# Changes to a minibinder against an Imm21 family immunity protein, worked one trial at a time

The target is an Imm21 family immunity protein from Roseobacteraceae.

Target sequence: MTTSYDWIDTAGGPFLLIEEDLLPSWRGTEGWTFETHGDDDSDYSRACEVQDWVAPITCGTGLAYVLGGDVGALTWIETQGFDGGFLVQWLGIDDEAEILPALRSPQMTELLASDKAEKCTITVKEPGALRLLQAAEIGDNIVAPTLSLRLQAGTYRVSSACSETETLIIIVRRLMRQELSMHPDP

Starting binder sequence: RRFRFRYTIVFVFLDDDGDLYIVLYDPYEDEYIVYRLPDGVSEDDIDGMSEKQLYQLIFNLKYRP

Predicted starting complex, target first:
């Protein structure tokens, strides 16, 4: 039995992770015309300046998150319990059946723990409210496919790296829900 | 850096009615895509676009024709 993934594409430019209540504030390519070729102050243009694999960007009264490395289709692979998962971006995959074994491998765990991996934090305010779409979208008039991430509310550590084997080249962004920790007294 | 335009512009052409078309190659899907450019877009406009501007154009051609 073969696992089927829901891949979404971008026509160009980065993907965006954003909570549903912020979508009306994301204006994407608004203000672009065929005559003007857009301008540098659009939300899309701001997103294109992000060089990191994950970075926060202001959106209305909150934060959205830009996913750099903007070529290749993207999918979301959740863990049980809705406390994390993997954003997997296609750079070269011979066989999709190899994705899960690669994500579960000791090599992947070591890579994502290492200082080769980019680290950041994201915050989810409402459970199940996080949406993945092209940064070019206008948030209250979405026209292309999107994905919904079913995550509990909380703070997530994100570890991101490019993973390459002979048959699998992907950008992996691992989301892990953080538990609040108490530092012991000295 | 890893940010780049996804498509390769293969060529731009005029048909017999004077409509302008752009032909793109998608290396990730291994396919050719043809879009009719709206009135007011010239070949010189396309030649002058940055990658970011070209991304915006292609998104609009594909999803907001």
């Amino acid at each position: 039995m073969t696992t089927s993934y829901d891949w979404i594409d971008t026509a160009g430019g980065p993907f965006l992770l954003i909570e549903e209540d912020l979508l009306p504030s994301w204006r994407g390519t608004e203000g672009w015309t065929f005559e003007t070729h857009g301008d540098d102050d659009s939300d899309y243009s701001r997103a294109c300046e992000v060089q990191d694999w994950v970075a926060p960007i202001t959106c209305g009264t909150g934060l959205a998150y830009v996913l750099g490395g903007d070529v290749g289709a993207l999918t979301w692979i959740e863990t049980q319990g809705f406390d994390g998962g993997f954003l997997v971006q296609w750079l070269g995959i011979d066989d999709e059946a190899e994705i899960l074994p690669a994500l579960r491998s000791p090599q992947m765990t070591e890579l994502l723990a290492s200082d080769k991996a980019e680290k950041c934090t994201i915050t989810v305010k409402e459970p199940g409210a996080l949406r993945l779409l092209q940064a070019a979208e206008i948030g209250d008039n979405i026209v292309a496919p999107t994905l919904s991430l079913r995550l509990q509310a909380g703070t997530y550590r994100v570890s991101s790296a490019c993973s390459e084997t002979e048959t699998l080249i992907i950008i992996v962004r691992r989301l892990m829900r953080q538990e609040l920790s108490m530092h012991p007294d000295p | 850096r890893r940010f780049r335009f996804r498509y390769t512009i293969v060529f731009v052409f005029l048909d017999d009615d004077g409509d302008l078309y752009i032909v793109l190659y998608d290396p990730y899907e291994d396919e050719y895509i043809v879009y009719r450019l709206p009135d007011g877009v010239s070949e010189d406009d396309i030649d002058g676009m940055s990658e970011k501007q070209l991304y915006q154009l292609i998104f609009n051609l594909k999803y907001r024709p």

Structures and binding changes alike are a computational model's predictions; none of them was observed in an experiment.

1. Does L57F/F59V give this binder better predicted affinity for the target than the baseline, here the starting design, has? No, poorer predicted affinity, so the baseline stays. Both residues sit on the binder's second helix. L57 rests against the target's W32 and F34, and F59 against its Q134, A136 and E137. The model settles on no trustworthy placement for the variant, so its new contacts are unknown. One plausible cost is that valine offers much less surface than the phenylalanine it replaces.

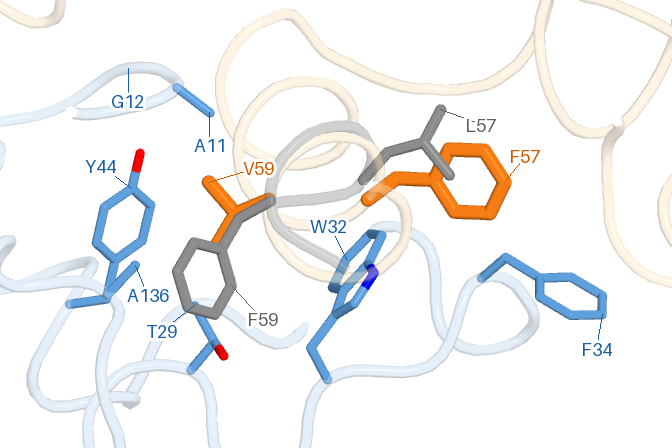
Close-up of L57F/F59V near target W32, F34 and A136, with the old side chains gray, the new ones orange and the target's residues blue. Each close-up shows one of several predicted models, with close polar atoms joined by dashes; some don't hold up in repeat predictions, and the text doesn't count them.

2. Say whether R6I/R64N raises predicted binding. It doesn't; it lowers it by a large margin, and the baseline is kept. R6, in a binder loop, forms a salt bridge with the target's D9 and hydrogen-bonds to the backbone of its T10. R64, in the loop after helix 2, hydrogen-bonds to the backbone of target N141 and lies against V143. The variant's placement is unreliable, but isoleucine has no charge to offer D9, which probably hurts.

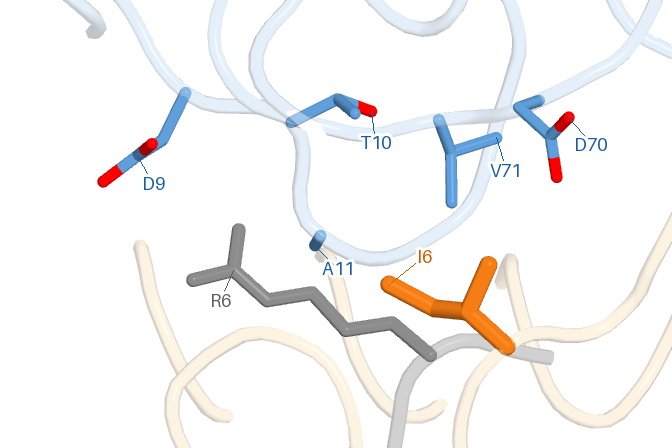
Close-up of R6I beside target D9, T10 and V71.

3. State how the R6M/R64N substitution alters the predicted interaction between the binder and the target. The interaction is diminished, and the baseline does not move. The same two arginines are replaced, this time with methionine at position 6. Methionine is long and flexible, as arginine is, but uncharged, so the salt bridge to the target's D9 is again impossible. That loss is a likely reason, though R64N changes alongside it and the model gives no dependable pose.

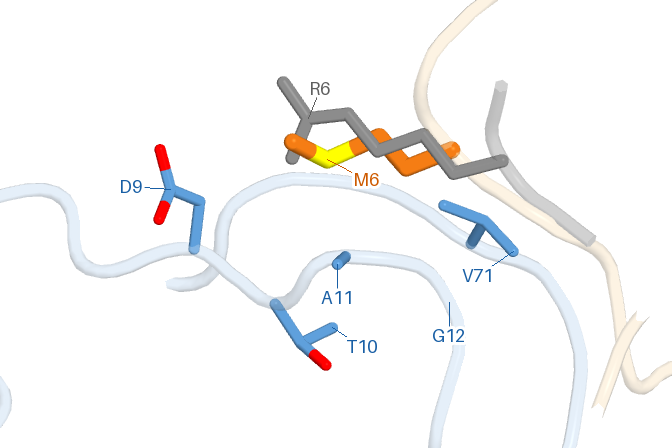
Close-up of R6M beside target D9, T10 and V71.

4. Does F5R/Y55D give this binder better predicted affinity for the target than the baseline has? Yes, better predicted affinity, and this variant becomes the baseline. F5, in a loop, only grazes the target's A11; R5 only grazes its V71. On helix 2, Y55 lies against target G12, G13 and Y44, while D55 keeps G12 alone. Elsewhere, binder R1 now meets target W53 and F59 reaches A11, but K52 loses its hydrogen bond to S45. These contacts do not clearly explain the gain, and the two changes are not separated.

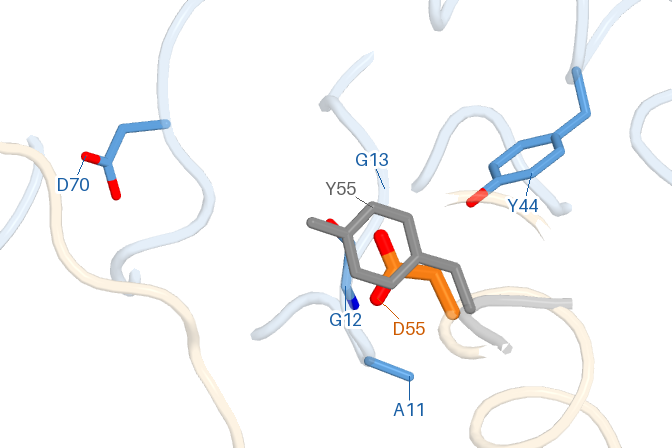
Close-up of Y55D near target G12, G13 and Y44.

5. Say whether R2L/Q56H raises predicted binding. It doesn't; it lowers it, and the baseline holds. R2, near the start of the binder, has no steady contact; L2 lightly touches the target's G69 and D70. On helix 2, H56 keeps Q56's neighbors T29, W32 and Y44 and adds a hydrogen bond to W32. Binder Q53 also gains one to the backbone of target H37. The result is poorer despite these additions, perhaps because leucine removes a positive charge close to acidic D70.

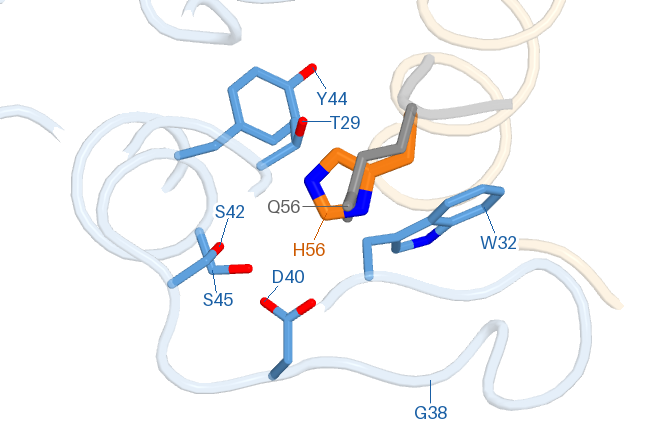
Close-up of Q56H near target T29, W32 and Y44.

6. State how the P38L/L57M substitution alters the predicted interaction between the binder and the target. The interaction is diminished, so neither change is carried forward. P38, in a loop, sits against the target's F34, and L38 does the same. L57, on helix 2, covers target W32 and F34, and so does M57. All four side chains are nonpolar and the partners are unchanged, so the contacts do not explain the loss.

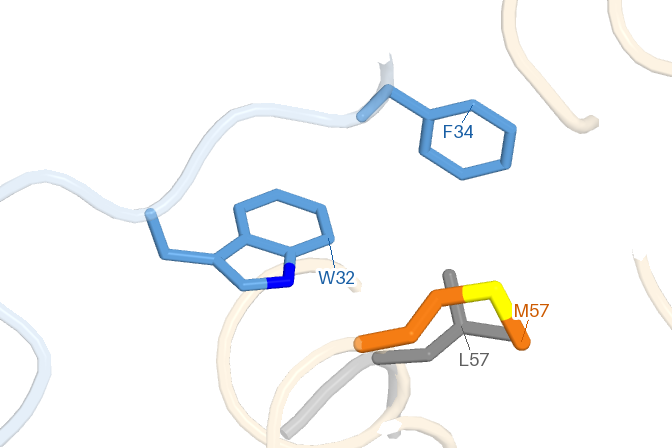
Close-up of L57M against target W32 and F34.

7. Does R4I/R64Q give this binder better predicted affinity for the target than the baseline has? No, poorer predicted affinity; the baseline remains. R4, in the first loop, brushes the target's D70, V71 and L91, and I4 brushes G12, G69, D70 and V71. The clearer difference is at the other end: R64 holds the backbone of target N141 and lies on V143, whereas Q64 has no steady contact. Binder R1 also leaves W53. Glutamine's shorter, uncharged side chain may be the main cost, but the pair is not separated.

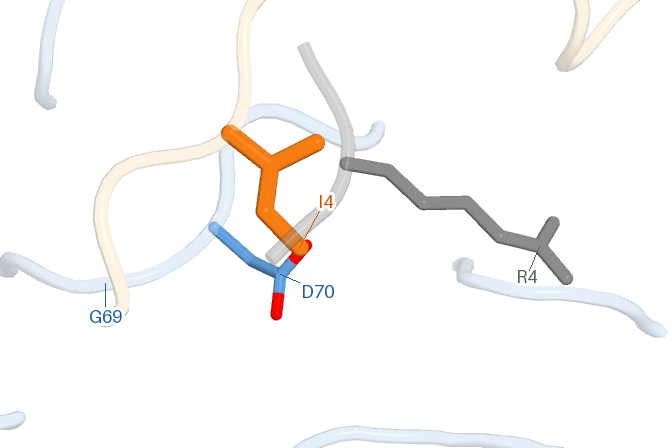
Close-up of R4I near target G69 and D70, with the old binder laid onto the new pose.

8. Say whether R6L/K52E/Q56M raises predicted binding. It doesn't; it lowers it, and the baseline is unchanged. R6 gives up its salt bridge with the target's D9, and L6 rests on G12 instead. On helix 2, K52 pairs with target E49; E52 loses that pairing, though it hydrogen-bonds to S45 and touches Y44 and C48. M56 keeps Q56's contacts with T29, W32 and Y44. The likeliest reason is charge: two positive side chains that faced acidic target residues are gone.

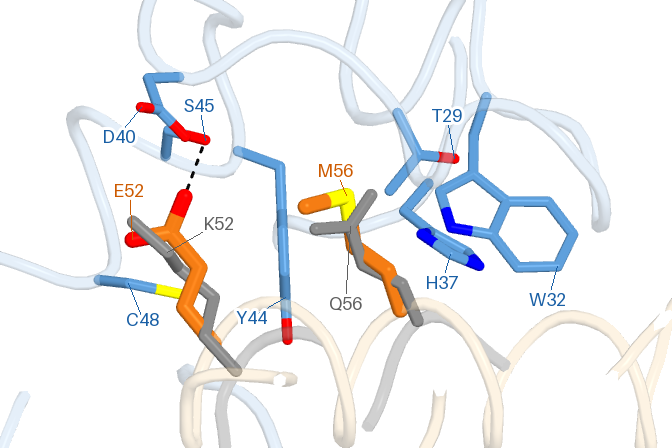
Close-up of K52E and Q56M near target W32, Y44, S45 and C48.

9. State how the F3Y/F59L substitution alters the predicted interaction between the binder and the target. The interaction is greatly diminished, and the baseline stands. F3, in the first loop, has no steady contact. F59, on helix 2, spreads over the target's A11, Q134, A136, E137 and V143. The variant has no reliable pose, so what L59 touches cannot be said. Leucine lacks the flat aromatic ring that covers this patch, which may account for much of the loss.

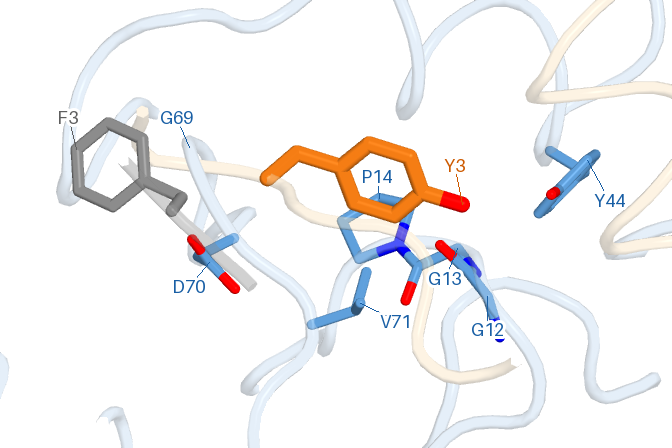
Close-up of F3Y near target G69, D70 and V71, with the variant laid onto the earlier design's pose.

10. Does L57A/Y63Q give this binder better predicted affinity for the target than the baseline has? No, far poorer predicted affinity, so both changes are dropped. L57 fills space against the target's W32 and F34; Y63, near the end of helix 2, lies on V143 and A144. The variant's placement is uncertain. Alanine is much smaller than leucine and glutamine has no ring, so both sites probably lose nonpolar cover, but the trial cannot say which matters more.

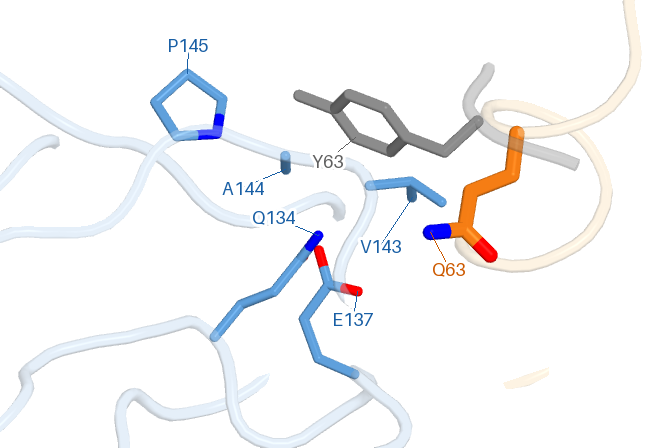
Close-up of Y63Q near target V143 and A144.

11. Say whether R6H/Y28K/P38E raises predicted binding. It doesn't; it lowers it severely, and the baseline stays. All three are loop residues. R6 pairs with the target's D9 and rests on V71, Y28 grazes W90, and P38 sits on F34. No dependable pose shows what replaces these contacts. One likely problem is E38, which puts a negative charge where a nonpolar residue had met an aromatic one, though any of the three could contribute.

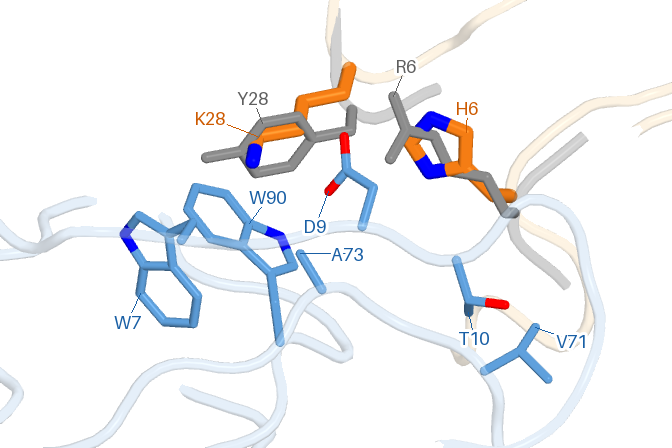
Close-up of R6H and Y28K near target D9, V71 and W90.

12. State how the Y28M/Y63M substitution alters the predicted interaction between the binder and the target. The interaction is greatly diminished, and the baseline is retained. Y28, in a loop, only grazes the target's W90, while Y63, on helix 2, lies firmly on V143 and A144. Methionine is nonpolar but has neither a ring nor a hydroxyl, and losing both at two sites may be the cause. The pose is not reliable enough to show more.

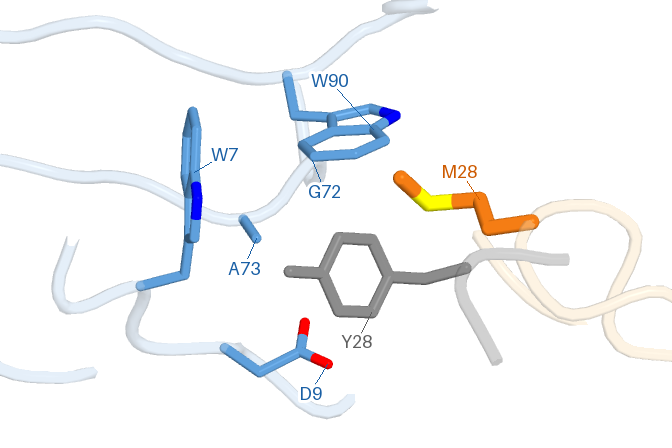
Close-up of Y28M near target G72, A73 and W90.

13. Does E51Q/F59Y give this binder better predicted affinity for the target than the baseline has? Yes, better predicted affinity, and the variant becomes the baseline. Residue 51, on helix 2, has no steady contact before or after. Y59 keeps the target's Q134, A136 and E137, leaves A11 and V143, and adds a hydrogen bond to E137. That fits a tyrosine, which keeps the ring and adds a polar hydroxyl. Binder R64 also forms a salt bridge with E137, and K52 trades its E49 partner for D40, while Q56 leaves T29.

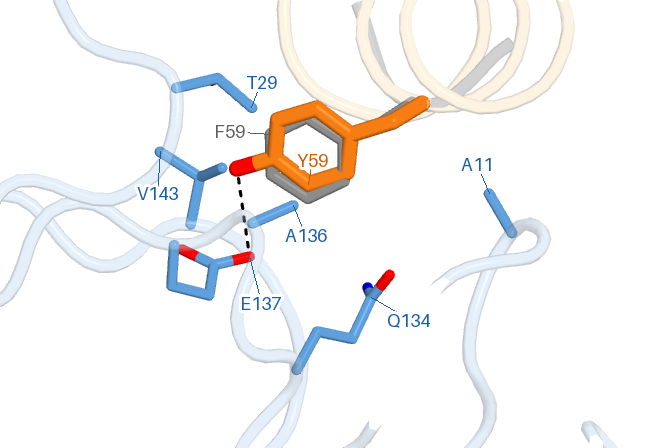
Close-up of F59Y near target Q134, A136 and E137.

14. Say whether Q53D/Q56A raises predicted binding. It does, and both changes join the baseline. On helix 2, D53 stays against the target's H37, as Q53 did, and A56 stays against W32 and Y44, as Q56 did. The one listed addition is a hydrogen bond from the backbone of binder K52 to Y44. With the same partners kept, the contacts explain only a little of the gain, and nothing shows which change supplies it.

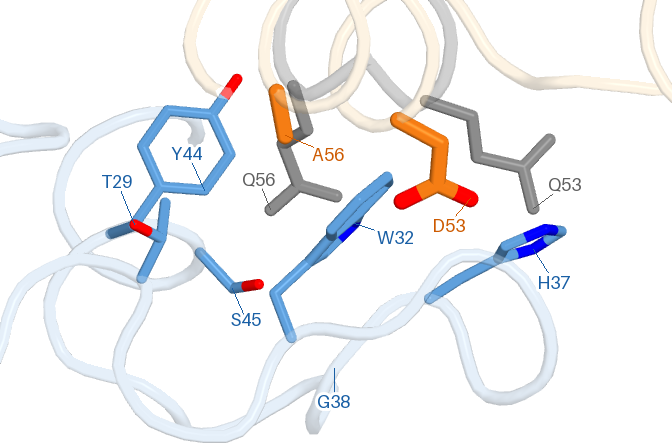
Close-up of Q53D and Q56A near target W32, H37 and Y44.

15. State how the D55N/Y59H substitution alters the predicted interaction between the binder and the target. The interaction is greatly diminished, so the baseline is kept. N55 actually gains many contacts: hydrogen bonds to the target's T10, Y44 and Q134 and to the backbone of A11 and G12. But H59 loses the hydrogen bond to E137 and the contact with Q134. The binder also shifts, and R1 gives up W53 and a salt bridge with E118. The smaller ring at 59 may be part of the cost; the trial shows that more contacts need not mean stronger predicted binding.

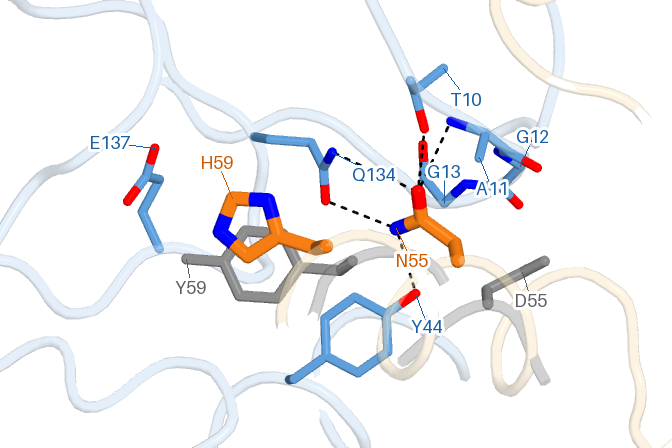
Close-up of D55N/Y59H near target A11, G12, Y44 and E137.

16. Does R4S/K62V give this binder better predicted affinity for the target than the baseline has? No, about equal predicted affinity, and the baseline is left as it was. R4 has a salt bridge with the target's D70; S4 instead forms a backbone-to-backbone hydrogen bond with G72. Residue 62, on helix 2, touches nothing steadily either way. Binder R1 loses W53 and E118 but gains a backbone pairing with I93, and L61 reaches F34. Losses and gains may simply offset one another.

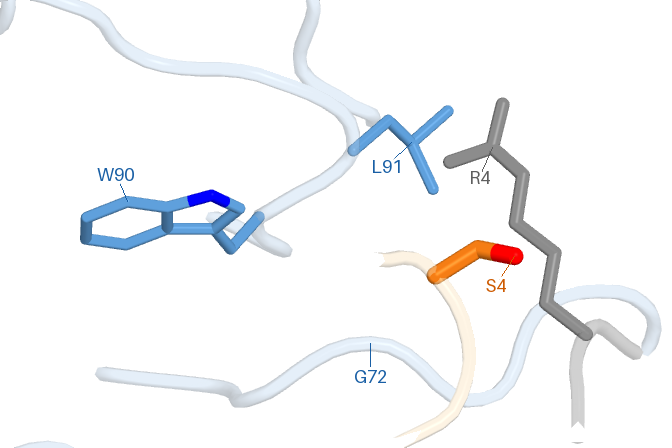
Close-up of R4S near target G72, W90 and L91, with the old binder laid onto the new pose.

17. Say whether R4S/P27S/N60M raises predicted binding. It does, and the variant becomes the baseline. S4 gives up the salt bridge with the target's D70 and rests on L91. Residue 27, in a loop, has no steady contact before or after. On helix 2, N60 touches W32, and M60 covers both T29 and W32; a longer, nonpolar side chain suits that tryptophan, a probable part of the gain. Binder R2 also meets W90, R5 meets V71, and Y28 hydrogen-bonds to the backbone of A73, while R1 loses W53 and E118. The three changes are not separated.

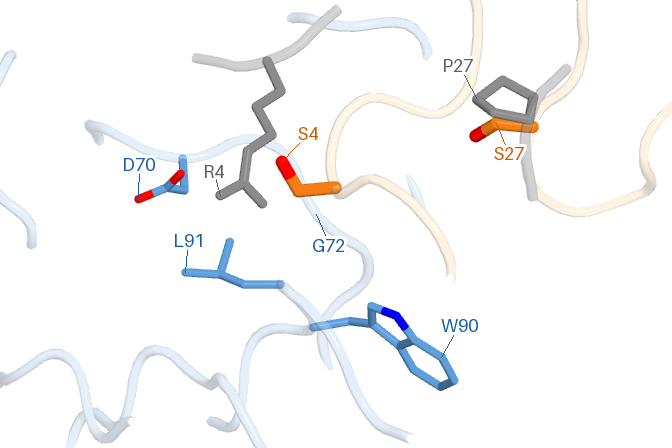
Close-up of R4S/P27S near target D70, G72 and L91, with the old binder laid onto the new pose.

18. State how the D19R/G40S/V41L substitution alters the predicted interaction between the binder and the target. It leaves the interaction essentially unaltered, and the baseline stays. Residue 19, on a strand, has no steady contact in either form. In the loop before helix 2, S40 gains a hydrogen bond to the target's E35, and L41 keeps V41's place on F34. Binder D53 gains a hydrogen bond to W32, but M49 leaves that residue. The small gains and the loss may cancel.

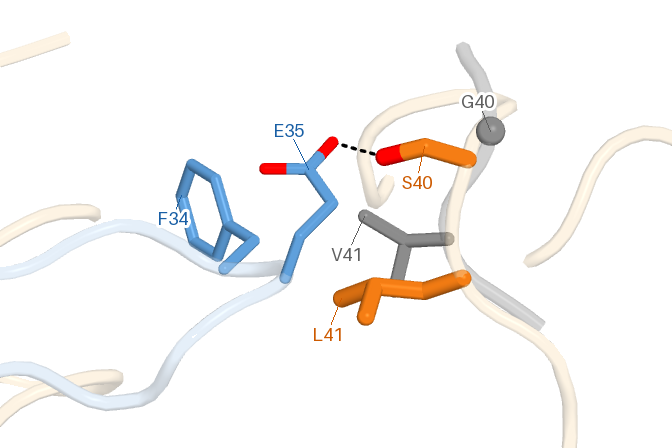
Close-up of G40S and V41L near target F34 and E35.

The best design overall is the one from trial 17. It carries F5R, Y55D, E51Q, F59Y, Q53D, Q56A, R4S, P27S and N60M, and its predicted binding is far better than the starting design's.

Best binder sequence: RRFSRRYTIVFVFLDDDGDLYIVLYDSYEDEYIVYRLPDGVSEDDIDGMSQKDLDALIYMLKYRP

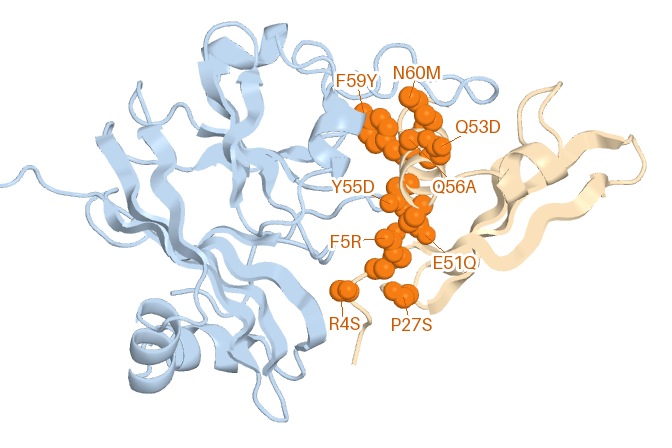
The whole final complex, with the target pale blue, the binder pale orange and the side chains that differ from the start shown as orange spheres.

What does this target want from a binder? The predictions favor a second helix that covers the target's W32 and F34 with nonpolar side chains. Leucine at 57 is the safest choice, since phenylalanine, methionine and alanine all appear in poorer variants, and methionine at 60 looks helpful. Position 56 accepts a small alanine. Position 59 favors tyrosine, which covers Q134 and A136 and bonds to E137; valine, leucine and histidine there all accompany losses. Tyrosine is also worth keeping at 63, against V143 and A144, and at 28, near A73.

Charge matters around the rim. The predictions favor arginine at 6 to face D9, arginine at 64 to reach E137 and N141, and lysine at 52 near D40. Avoid uncharged replacements at 6 and 64, and an acidic one at 52. Position 4 is more forgiving: serine is tolerated, though isoleucine came with a loss. Proline at 38 is best left alone, while leucine at 41 seems neutral. Aspartate at 53 and 55 sits in improved designs, but its own share is unproven. Most of these changes were tried in company, so each lesson is a lean, not a rule.